# Reading an antibody interface on a yeast thioredoxin

The surface in question is the active-site face of a thioredoxin, a small protein that reduces disulfide bonds in other proteins. The target is the cytoplasmic thioredoxin isoenzyme from Saccharomycetales, and the binder is an antibody Fv made of a heavy and a light variable domain. All of this is in silico: the structures and the binding outcomes alike are a model's predictions, not measurements.

Target sequence: MAVTQIFSLPDFNEAITQKGVVVLDFYSPICAPCEVVSPLYEKLSQKYPDAKFYKINGYEEPGSSMQASINVVWWPTFVILVDGQEQWRAKIPNPPQQFPTQELDDNLSKIFS

Starting binder, heavy then light chain: VH: EVQLQQSGPELVKPGASVKISCKASGYIFTWYYIHWVKQSHGKSLEWVGYTYPLTEKAGYNQKFKSKATLTLDNSSRTAYMELRSLTSEDSAVYYCVRDDVQKMGYPFAYWGQGTTLTVSS VL: DIKMTQSPSSMYASLGERVTITCKASQGFTIGFSWFQQKPGKSPKTLIYRASILEDGVPSRFSGSGSGQDYSLTISSLEYEDMGIYYCLQTNINSATFGAGTKLELK

In silico complex, binder last:
């Protein structure tokens, strides 16, 4: 599968420090915009196979500590890292916009162009 | 501005049912959870359950599952709580509350004014 | 089923005093933790969410701390307008548990 869920702080630290393009989705099971973006995020992971896509459930530990460690304060939040350096992040509003992953797609397209 | 306007006070007899309404304004109704909270004796607070207008799902605190039915009318932006088989123990102030769940664990952000229910023979 | 022990149930304090109210959860895991103030005849009002984040418009004399099972709300210097009932709340998936409340009165 293209999207990997992170369940531990060591795996999180490894994911955010690795070389290459890393995408994070900080989500919650009680957040309806998160459910809307989930299948779209999966499609993007297939569109950009050279990026590593992760998701973190922030409504439980240790996901809550992971999101705090990089100052994520909103669900859903997308983050792009390149070679361990954050390049971009965005919050998805409630209600979500018509194409709620479009900005993520645009940023990934620019990175791989 | 987010507003939740509840129906007025109710005086009912034991064994009856009552339906309390909560009309929302100032936001897009379908995308936010509405919770219900019971306040007994002016102090004790208990979560009753929620409705989610987008999916029309409801969820309940197990303690209230046989007592309360939570429904919606999306066209009128109104949430309802029906309480059945009323006893004096159901006398309380009941609140509807809108979430702000995207701020990570802030589900009880905006409160209605409350509806006083008195069950008396 | 999480049980919440809020202490004290009531208290008297003087203007300018430091006031601390505590809540202890029966389980050591919580996702959301909030503090509310309720004045007579009014609905509860959020003071603090996520254990330590002040809601907009809440005076800086209020602070929250804690994690796991033990949480506290502190008023650094009590003011007349701070009287009322204070509640804690712990939330998880499909559960929400309030503390029993602390009535704060001027002495």
């Amino acid at each position: 599968m293209a999207v990997t869920q992170i369940f531990s702080l060591p795996d999180f630290n490894e994911a955010i420090t690795q070389k290459g393009v890393v995408v994070l989705d900080f989500y919650s099971p009680i957040c309806a915009p998160c459910e809307v973006v989930s299948p779209l995020y999966e499609k993007l992971s297939q569109k950009y196979p050279d990026a590593k896509f992760y998701k973190i459930n922030g409504y439980e530990e240790p996901g809550s500590s992971m999101q705090a460690s990089i100052n994520v304060v909103w669900w859903p939040t997308f983050v792009i890292l390149v070679d361990g350096q954050e390049q971009w992040r965005a919050k998805i509003p409630n209600p979500p916009q018509q194409f709620p992953t479009q900005e993520l797609d645009d940023n990934l397209s620019k990175i791989f162009s | 501005e987010v507003q939740l306007q509840q129906s007025g006070p109710e005086l009912v007899k034991p064994g009856a049912s009552v339906k309390i309404s909560c009309k929302a304004s100032g936001y897009i109704f379908t995308w936010y959870y509405i919770h219900w909270v019971k306040q007994s004796h002016g102090k004790s607070l208990e979560w009753v359950g929620y409705t989610y207008p987008l999916t029309e799902k409801a969820g309940y605190n197990q303690k209230f599952k046989s007592k309360a039915t939570l429904t919606l009318d999306n066209s009128s932006r109104t949430a309802y709580m029906e309480l059945r088989s009323l006893t004096s123990e159901d006398s309380a102030v009941y609140y509807c509350v809108r979430d702000d769940v995207q701020k990570m664990g802030y589900p009880f952000a905006y409160w209605g004014q409350g509806t006083t229910l008195t069950v008396s023979s | 089923d999480i049980k919440m022990t809020q202490s004290p149930s009531s208290m008297y304090a003087s203007l300018g005093e430091r006031v601390t109210i505590t809540c202890k959860a029966s389980q050591g895991f919580t996702i959301g933790f909030s503090w509310f103030q309720q004045k007579p005849g009014k609905s509860p009002k959020t003071l603090i969410y996520r254990a330590s984040i002040l809601e907009d418009g809440v005076p800086s004399r209020f602070s929250g701390s804690g994690s796991g099972q033990d949480y506290s709300l502190t008023i650094s210097s009590l003011e007349y307008e701070d009287m009322g009932i204070y509640y804690c709340l712990q939330t998880n998936i499909n559960s929400a548990t309030f503390g029993a409340g602390t009535k704060l009165e001027l002495k």

Residues are numbered sequentially along each chain, not by an antibody scheme. The prefixes H: and L: mark the binder's chains; residues without a prefix belong to the target.

The covered surface is mostly greasy and rich in proline. One side holds Ile30, Cys31, Ala32 and Pro33, followed on a helix by Glu35 and Val36. Across from it lie Val73, Trp74 and Trp75, then the loop from Ile92 to Pro96. Tyr59 and Glu61 sit at the edge, facing the light chain. In the starting model, H:Trp31 packs against Ala32, Pro33, Val36 and the Asn94–Pro96 loop, while H:Gln102 and H:Met104 reach the two tryptophans.

## 1. H:Y33N

Carrying H:Y33N, in the first heavy-chain loop (CDR-H1), the binder is predicted to be improved in binding over the starting design, and it becomes the current lead. H:Tyr33 makes only marginal contact with Ile30. H:Asn33 instead forms a side-chain hydrogen bond to the backbone of Ile30. Nearby, H:Tyr50 and H:Tyr52 now pack on Ile30, and H:Tyr52 also reaches Cys31. A likely reason is that the smaller, polar asparagine satisfies the backbone while leaving its tyrosine neighbors room.

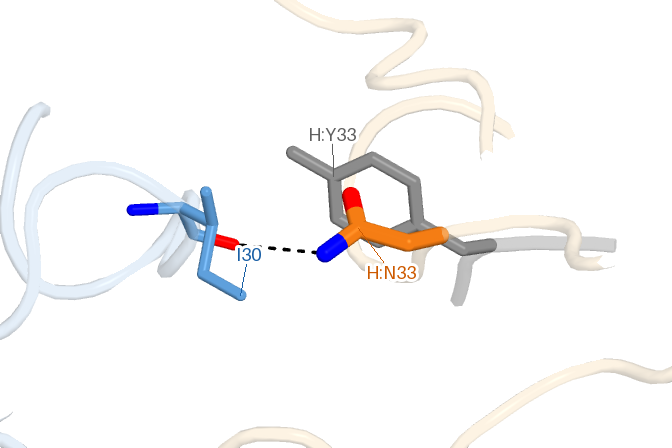
Close-up of H:Y33N, with the old side chain in gray, the new one in orange and the target's Ile30 in blue. Throughout, dashed lines are the polar contacts of just the one model drawn; the text follows the consensus of the predictions, so the two can differ.

## 2. H:T30G, H:V101L, H:G105R and L:R50T

With H:T30G, H:V101L, H:G105R and L:R50T in place, the binder is predicted to underperform the current lead by a wide margin, so the lead stands. In the lead, H:Val101 packs on Ile30 and Cys31, and L:Arg50 lies against Val73. H:Thr30 grazes Ala32, and H:Gly105 has no steady contact. The variant's modelled pose is too uncertain to show what replaces these contacts. Putting a large, charged arginine at H:105 may be disruptive, but four substitutions together cannot assign the blame.

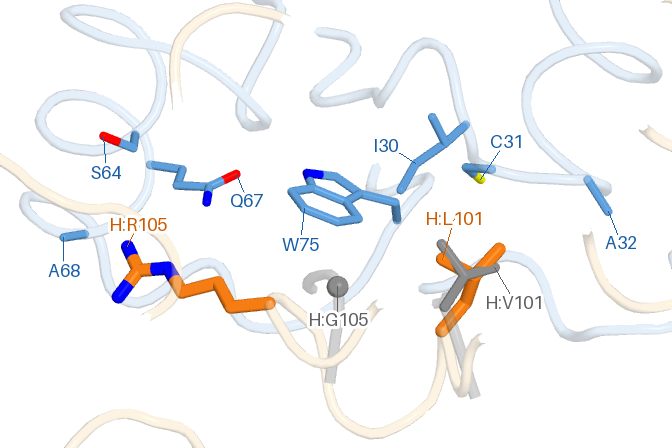
Close-up of H:V101L and H:G105R, with the target's Ile30, Cys31, Ala32, Ser64, Gln67, Ala68 and Trp75.

## 3. H:Y52V, H:T55D, H:V101H and L:I93E

With H:Y52V, H:T55D, H:V101H and L:I93E, the binder's predicted hold on the target loosens greatly, and the current lead is kept. H:Tyr52, in CDR-H2, packs on Ile30, Cys31 and Ala32 and hydrogen-bonds through its side chain to the backbone of Ala32. H:Val101 packs on Ile30 and Cys31, and L:Ile93 on Tyr59 and Glu60. H:Thr55 has no steady contact. No reliable pose emerges for the variant. One plausible contributor is L:Glu93, which would bring negative charge close to Glu60, though the edits are not separated.

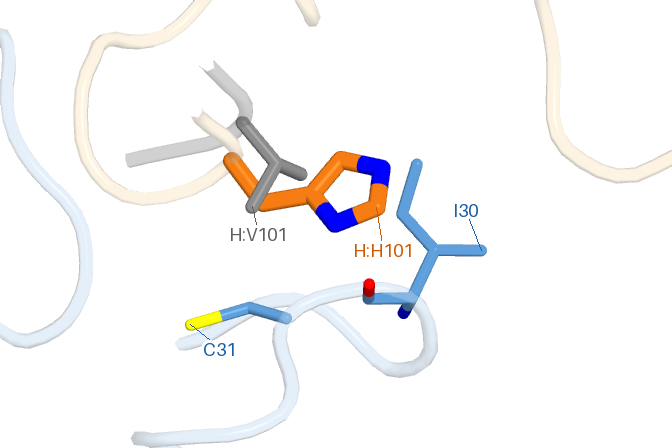
Close-up of H:V101H, with the target's Ile30 and Cys31.

## 4. H:N33H

The predicted affinity of the H:N33H variant, set against the current lead, comes out far behind, and the substitution is dropped. H:Asn33 holds the backbone of Ile30 with its side chain. The model does not place H:His33 with any confidence, so the fate of that hydrogen bond is unknown. Histidine is also polar, so polarity alone does not seem to be enough here; its bulkier ring may fit less well than the compact asparagine.

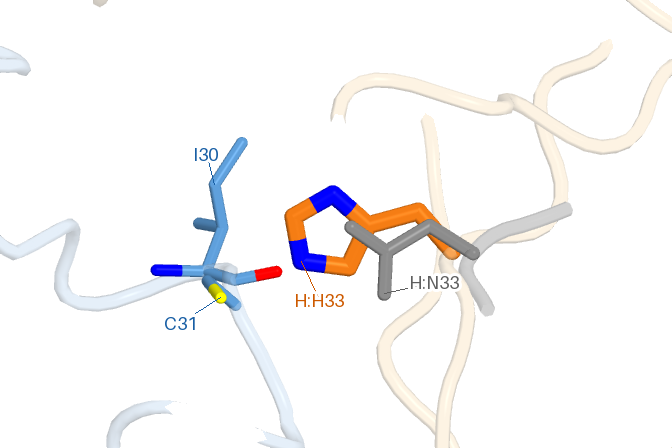
Close-up of H:N33H, laid onto the earlier design's pose, with the target's Ile30 and Cys31.

## 5. L:N94H

Carrying L:N94H, in the third light-chain loop (CDR-L3), the binder is predicted to be essentially unchanged in binding, and the current lead stays as it is. The backbone of L:Asn94 hydrogen-bonds to Tyr59; L:His94 only grazes that residue. The loss appears to cost little, which suggests that this peripheral hydrogen bond contributes little to the predicted binding.

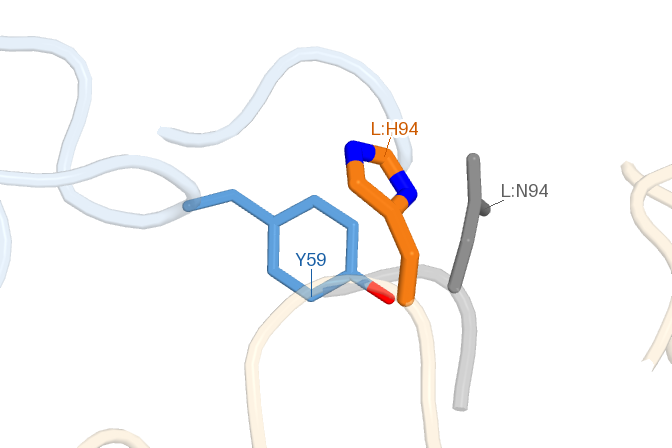
Close-up of L:N94H, with the target's Tyr59.

## 6. H:W31L and H:N33M

With H:W31L and H:N33M in place, the binder is predicted to underperform the current lead by a wide margin, and neither substitution is carried forward. H:Trp31 spreads over Ala32, Pro33, Val36, Asn94 and Pro96, and its backbone hydrogen-bonds to Asn94. H:Asn33 holds the Ile30 backbone. The variant's pose is not dependable enough to read new contacts. Leucine offers less surface than tryptophan, and methionine cannot replace asparagine's side-chain hydrogen bond, so both changes may hurt; their shares remain unknown.

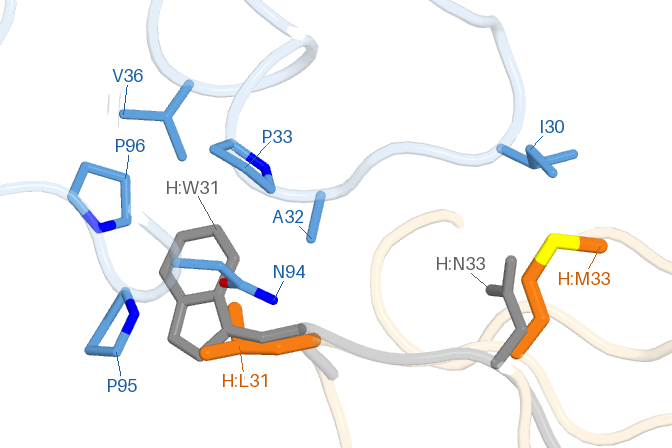
Close-up of H:W31L and H:N33M, with the target's Ile30, Ala32, Pro33, Val36, Asn94, Pro95 and Pro96.

## 7. H:Y32T and H:Q102A

With H:Y32T and H:Q102A, the binder's predicted hold on the target loosens greatly, leaving the current lead in place. H:Tyr32 packs on Asn94 and hydrogen-bonds to it. H:Gln102, in CDR-H3, packs on Pro33, Trp74, Trp75 and Asn94. Its side chain hydrogen-bonds to the backbones of Trp75, Ile92 and Asn94, and its own backbone pairs with that of Trp75. The variant has no trustworthy pose. Alanine cannot make the glutamine's side-chain hydrogen bonds, a probable weakness, but the pair leaves the role of H:Tyr32 open.

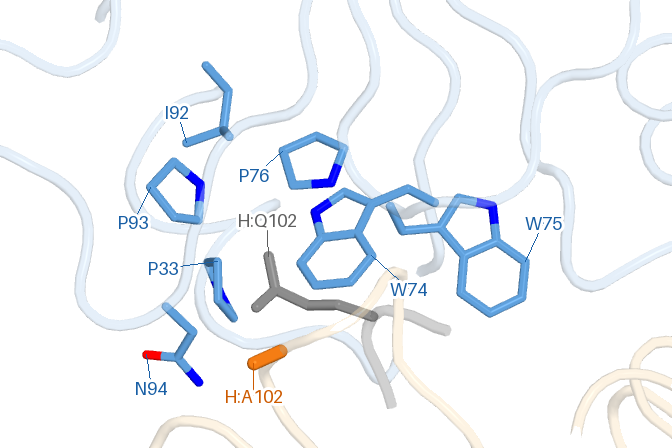
Close-up of H:Q102A, laid onto the earlier design's pose, with the target's Pro33, Trp74, Trp75, Pro76, Ile92, Pro93 and Asn94.

## 8. H:Y52Q and L:F29V

The predicted affinity of the H:Y52Q and L:F29V variant, set against the current lead, comes out behind, so the lead is retained. H:Tyr52 gives up its packing on Ile30, Cys31 and Ala32 and its hydrogen bond to the Ala32 backbone. H:Gln52 offers a side-chain hydrogen bond to the backbone of Ile30 instead. L:Phe29, which grazes Glu61, becomes a valine with no steady contact, and the L:Asn94 backbone bond to Tyr59 also disappears. The new hydrogen bond may not repay the lost packing, though the two substitutions are not resolved.

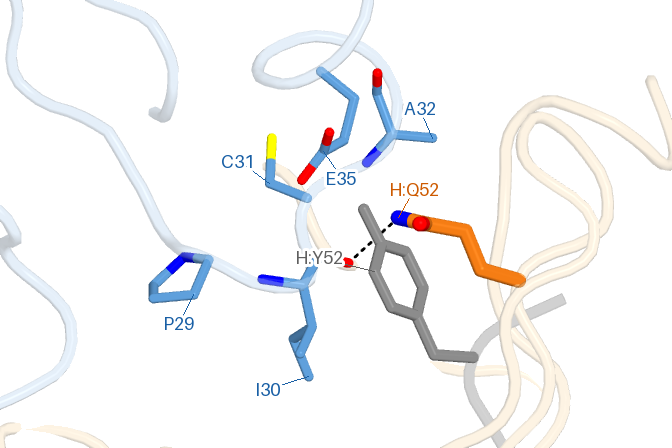
Close-up of H:Y52Q, with the target's Pro29, Ile30, Cys31, Ala32 and Glu35.

## 9. H:G105A

Carrying H:G105A, in CDR-H3, the binder is predicted to be impaired in binding relative to the current lead, and glycine is kept. Neither residue has a steady contact with the target, so the contacts do not explain the result. Glycine can adopt backbone shapes that alanine resists, and the loop may depend on that freedom.

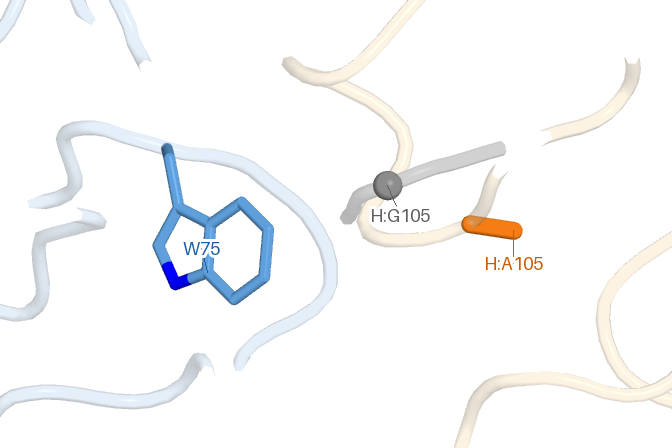
Close-up of H:G105A, with the target's Trp75.

## 10. H:N33F, H:M104I, H:G105M and L:T30S

With H:N33F, H:M104I, H:G105M and L:T30S in place, the binder is predicted to underperform the current lead by a wide margin, and all four are discarded. H:Asn33 hydrogen-bonds to the Ile30 backbone, and H:Met104 packs on Gln67, Val72, Val73, Trp74 and Trp75. H:Gly105 has no steady contact, and L:Thr30 barely meets Ser64. The variant's contacts cannot be read with confidence. Phenylalanine lacks the polar group that serves H:33, a possible part of the loss, but the combination hides each share.

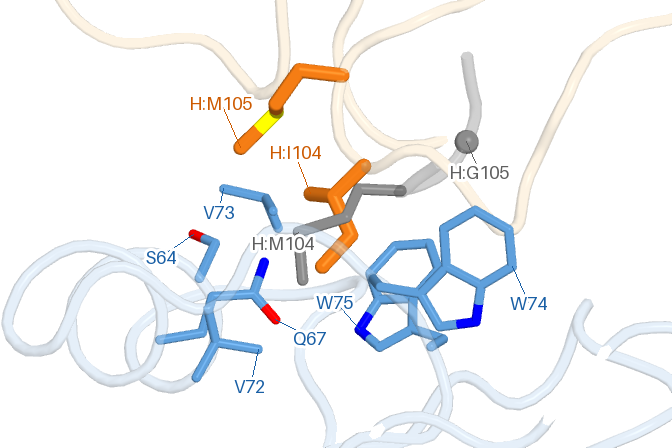
Close-up of H:M104I and H:G105M, with the target's Ser64, Gln67, Val72, Val73, Trp74 and Trp75.

## 11. H:Q102L

With H:Q102L, the binder's predicted hold on the target loosens greatly, and the current lead keeps its glutamine. That side chain hydrogen-bonds to the backbones of Trp75, Ile92 and Asn94 while packing on Pro33, Trp74, Trp75 and Asn94. Leucine is similar in size but cannot hydrogen-bond through its side chain. Although the variant's pose is unclear, the likely problem is that backbone polar groups of the target are left unsatisfied.

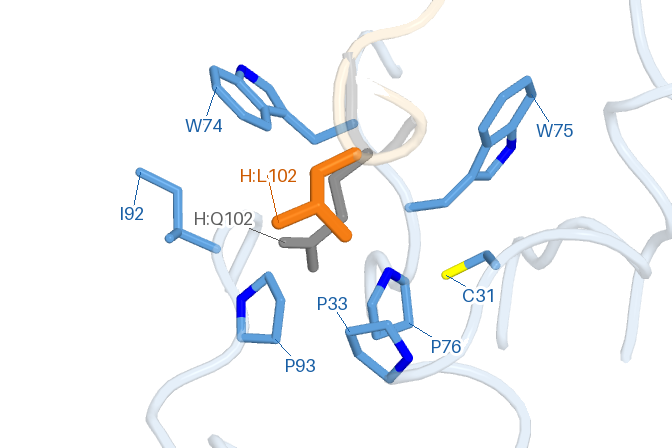
Close-up of H:Q102L, with the target's Cys31, Pro33, Trp74, Trp75, Pro76, Ile92 and Pro93.

## 12. H:N33G and H:G105S

The predicted affinity of the H:N33G and H:G105S variant, set against the current lead, comes out far behind, and the lead is unchanged. H:Gly33 has no side chain to hydrogen-bond to Ile30 and makes no steady contact; H:105 has none before or after. H:Ile28 and H:Trp31 gain packing on Pro95, and H:Tyr52 hydrogen-bonds to the Ile30 backbone, but H:Tyr50 leaves Ile30 and H:Leu54 leaves Glu35. Losing the asparagine's side chain probably matters, although H:G105S may contribute.

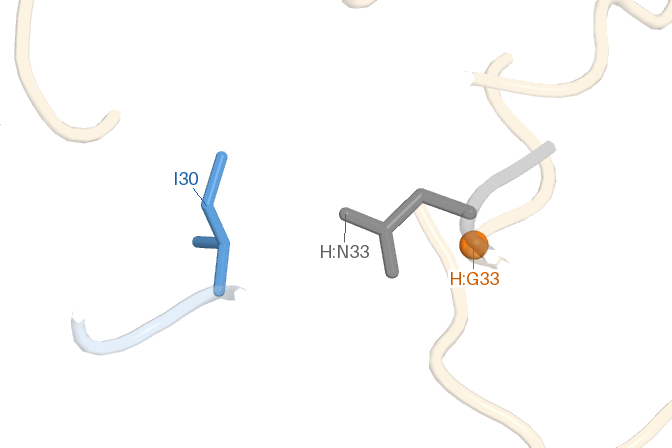
Close-up of H:N33G, with the target's Ile30.

## 13. H:Y52I and L:A96G

Carrying H:Y52I and L:A96G, the binder is predicted to be about unchanged in binding, and the current lead is not replaced. H:Ile52 still packs on Ile30 but loses Cys31, Ala32 and the hydrogen bond to the Ala32 backbone. L:96 has no steady contact in either form. L:Phe29 now packs on Glu61, while L:Asn94 loses its bond to Tyr59. A greasy isoleucine may keep enough of the contact with Ile30 to serve, though the paired edit could mask a small effect.

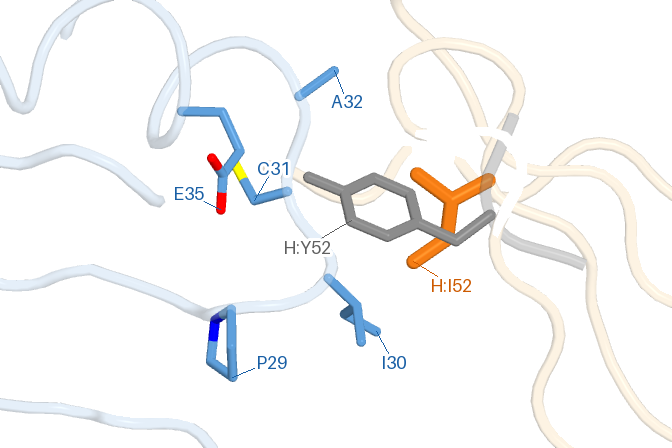
Close-up of H:Y52I, with the target's Pro29, Ile30, Cys31, Ala32 and Glu35.

## 14. L:N94L

With L:N94L in place, the binder is predicted to match the current lead, which therefore stays. The backbone hydrogen bond to Tyr59 goes, and L:Leu94 makes no steady contact. H:Trp31 and H:Gln102 also lose their packing on Asn94, and H:Tyr52 its bond to Ala32. The near-equal outcome suggests that this edge position asks for no particular side chain.

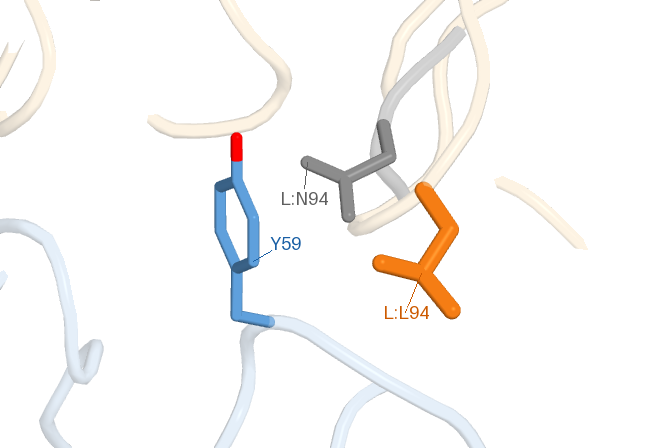
Close-up of L:N94L, with the target's Tyr59.

## 15. H:M104V and L:T91M

With H:M104V and L:T91M, the binder's predicted hold on the target tightens, and this variant becomes the current lead. H:Val104 keeps the packing on Gln67, Val73, Trp74 and Trp75, gives up Val72, and gains a backbone-to-backbone hydrogen bond with Val73. L:Met91 just reaches Tyr59, where L:Thr91 had no steady contact. H:Trp31 also packs on Pro95. The compact, greasy valine appears to suit this hydrophobic patch, but the gain belongs to the pair.

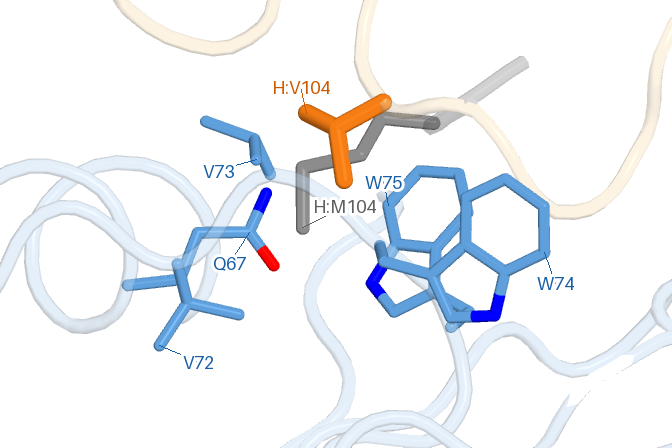
Close-up of H:M104V, with the target's Gln67, Val72, Val73, Trp74 and Trp75.

## 16. H:I28T, H:L54Y, H:V101P and H:F108L

The predicted affinity of the H:I28T, H:L54Y, H:V101P and H:F108L variant, set against the current lead, comes out ahead, and all four substitutions are adopted. H:Tyr54 packs on Ala32 and Glu35, as H:Leu54 does. H:Pro101 touches Ile30, Cys31 and Trp75 only lightly, where H:Val101 packs on the first two. H:28 and H:108 have no steady contact before or after. H:Tyr52 regains its hydrogen bond to the Ala32 backbone. Tyrosine's larger aromatic surface may help at H:54, but the contacts do not settle which edit matters.

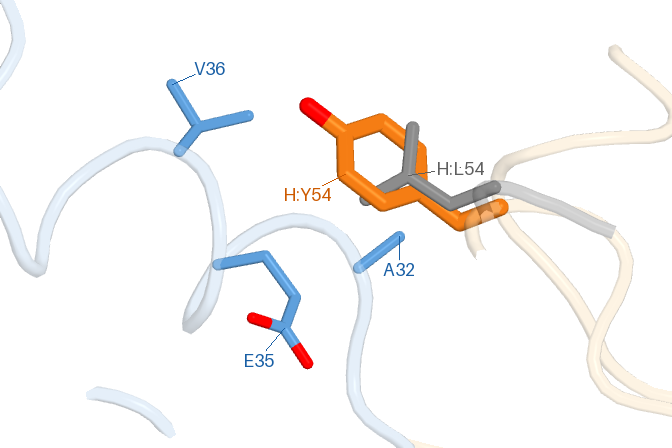
Close-up of H:L54Y, with the target's Ala32, Glu35 and Val36.

This last variant is the best design overall, with predicted binding far better than the starting design's.

Final binder, heavy then light chain: VH: EVQLQQSGPELVKPGASVKISCKASGYTFTWYNIHWVKQSHGKSLEWVGYTYPYTEKAGYNQKFKSKATLTLDNSSRTAYMELRSLTSEDSAVYYCVRDDPQKVGYPLAYWGQGTTLTVSS VL: DIKMTQSPSSMYASLGERVTITCKASQGFTIGFSWFQQKPGKSPKTLIYRASILEDGVPSRFSGSGSGQDYSLTISSLEYEDMGIYYCLQMNINSATFGAGTKLELK

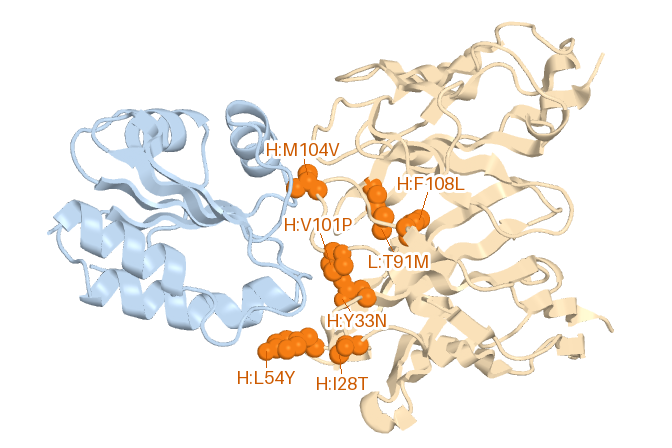
The whole final complex, with the target in pale blue, the binder in pale orange and the side chains that differ from the start as orange spheres.

## What this target wants from a binder

The predictions favor a heavy chain that combines greasy packing with a few well-placed polar side chains. The clearest case is H:102, where glutamine hydrogen-bonds to the backbones of Trp75, Ile92 and Asn94; leucine alone costs a great deal, and alanine fails in a pair. At H:33, a small polar asparagine that reaches the Ile30 backbone is favored over tyrosine and histidine. Phenylalanine, methionine and glycine also fare badly there, though always alongside other changes.

Around these, H:31 appears to want a broad aromatic side chain against Ala32, Pro33, Val36 and the proline loop, although its only replacement came with a change at H:33. H:52 sits against Ile30 to Ala32 and seems to accept tyrosine or isoleucine; glutamine and valine appear only in weaker combinations. H:104 suits a compact hydrophobic residue beside Val73 and the tryptophans, with valine favored as part of a pair. H:54 accepts tyrosine over Ala32 and Glu35, its benefit not isolated.

H:105 is best left as glycine: alanine alone weakens the predicted binding, and every larger residue appears in a losing combination. On the light chain, L:94 is forgiving, while L:93 favors a greasy residue near Tyr59, and an acidic one there is a risk beside Glu60. Above all, avoid trading away a side chain that satisfies the target's backbone for one that brings only grease or bulk.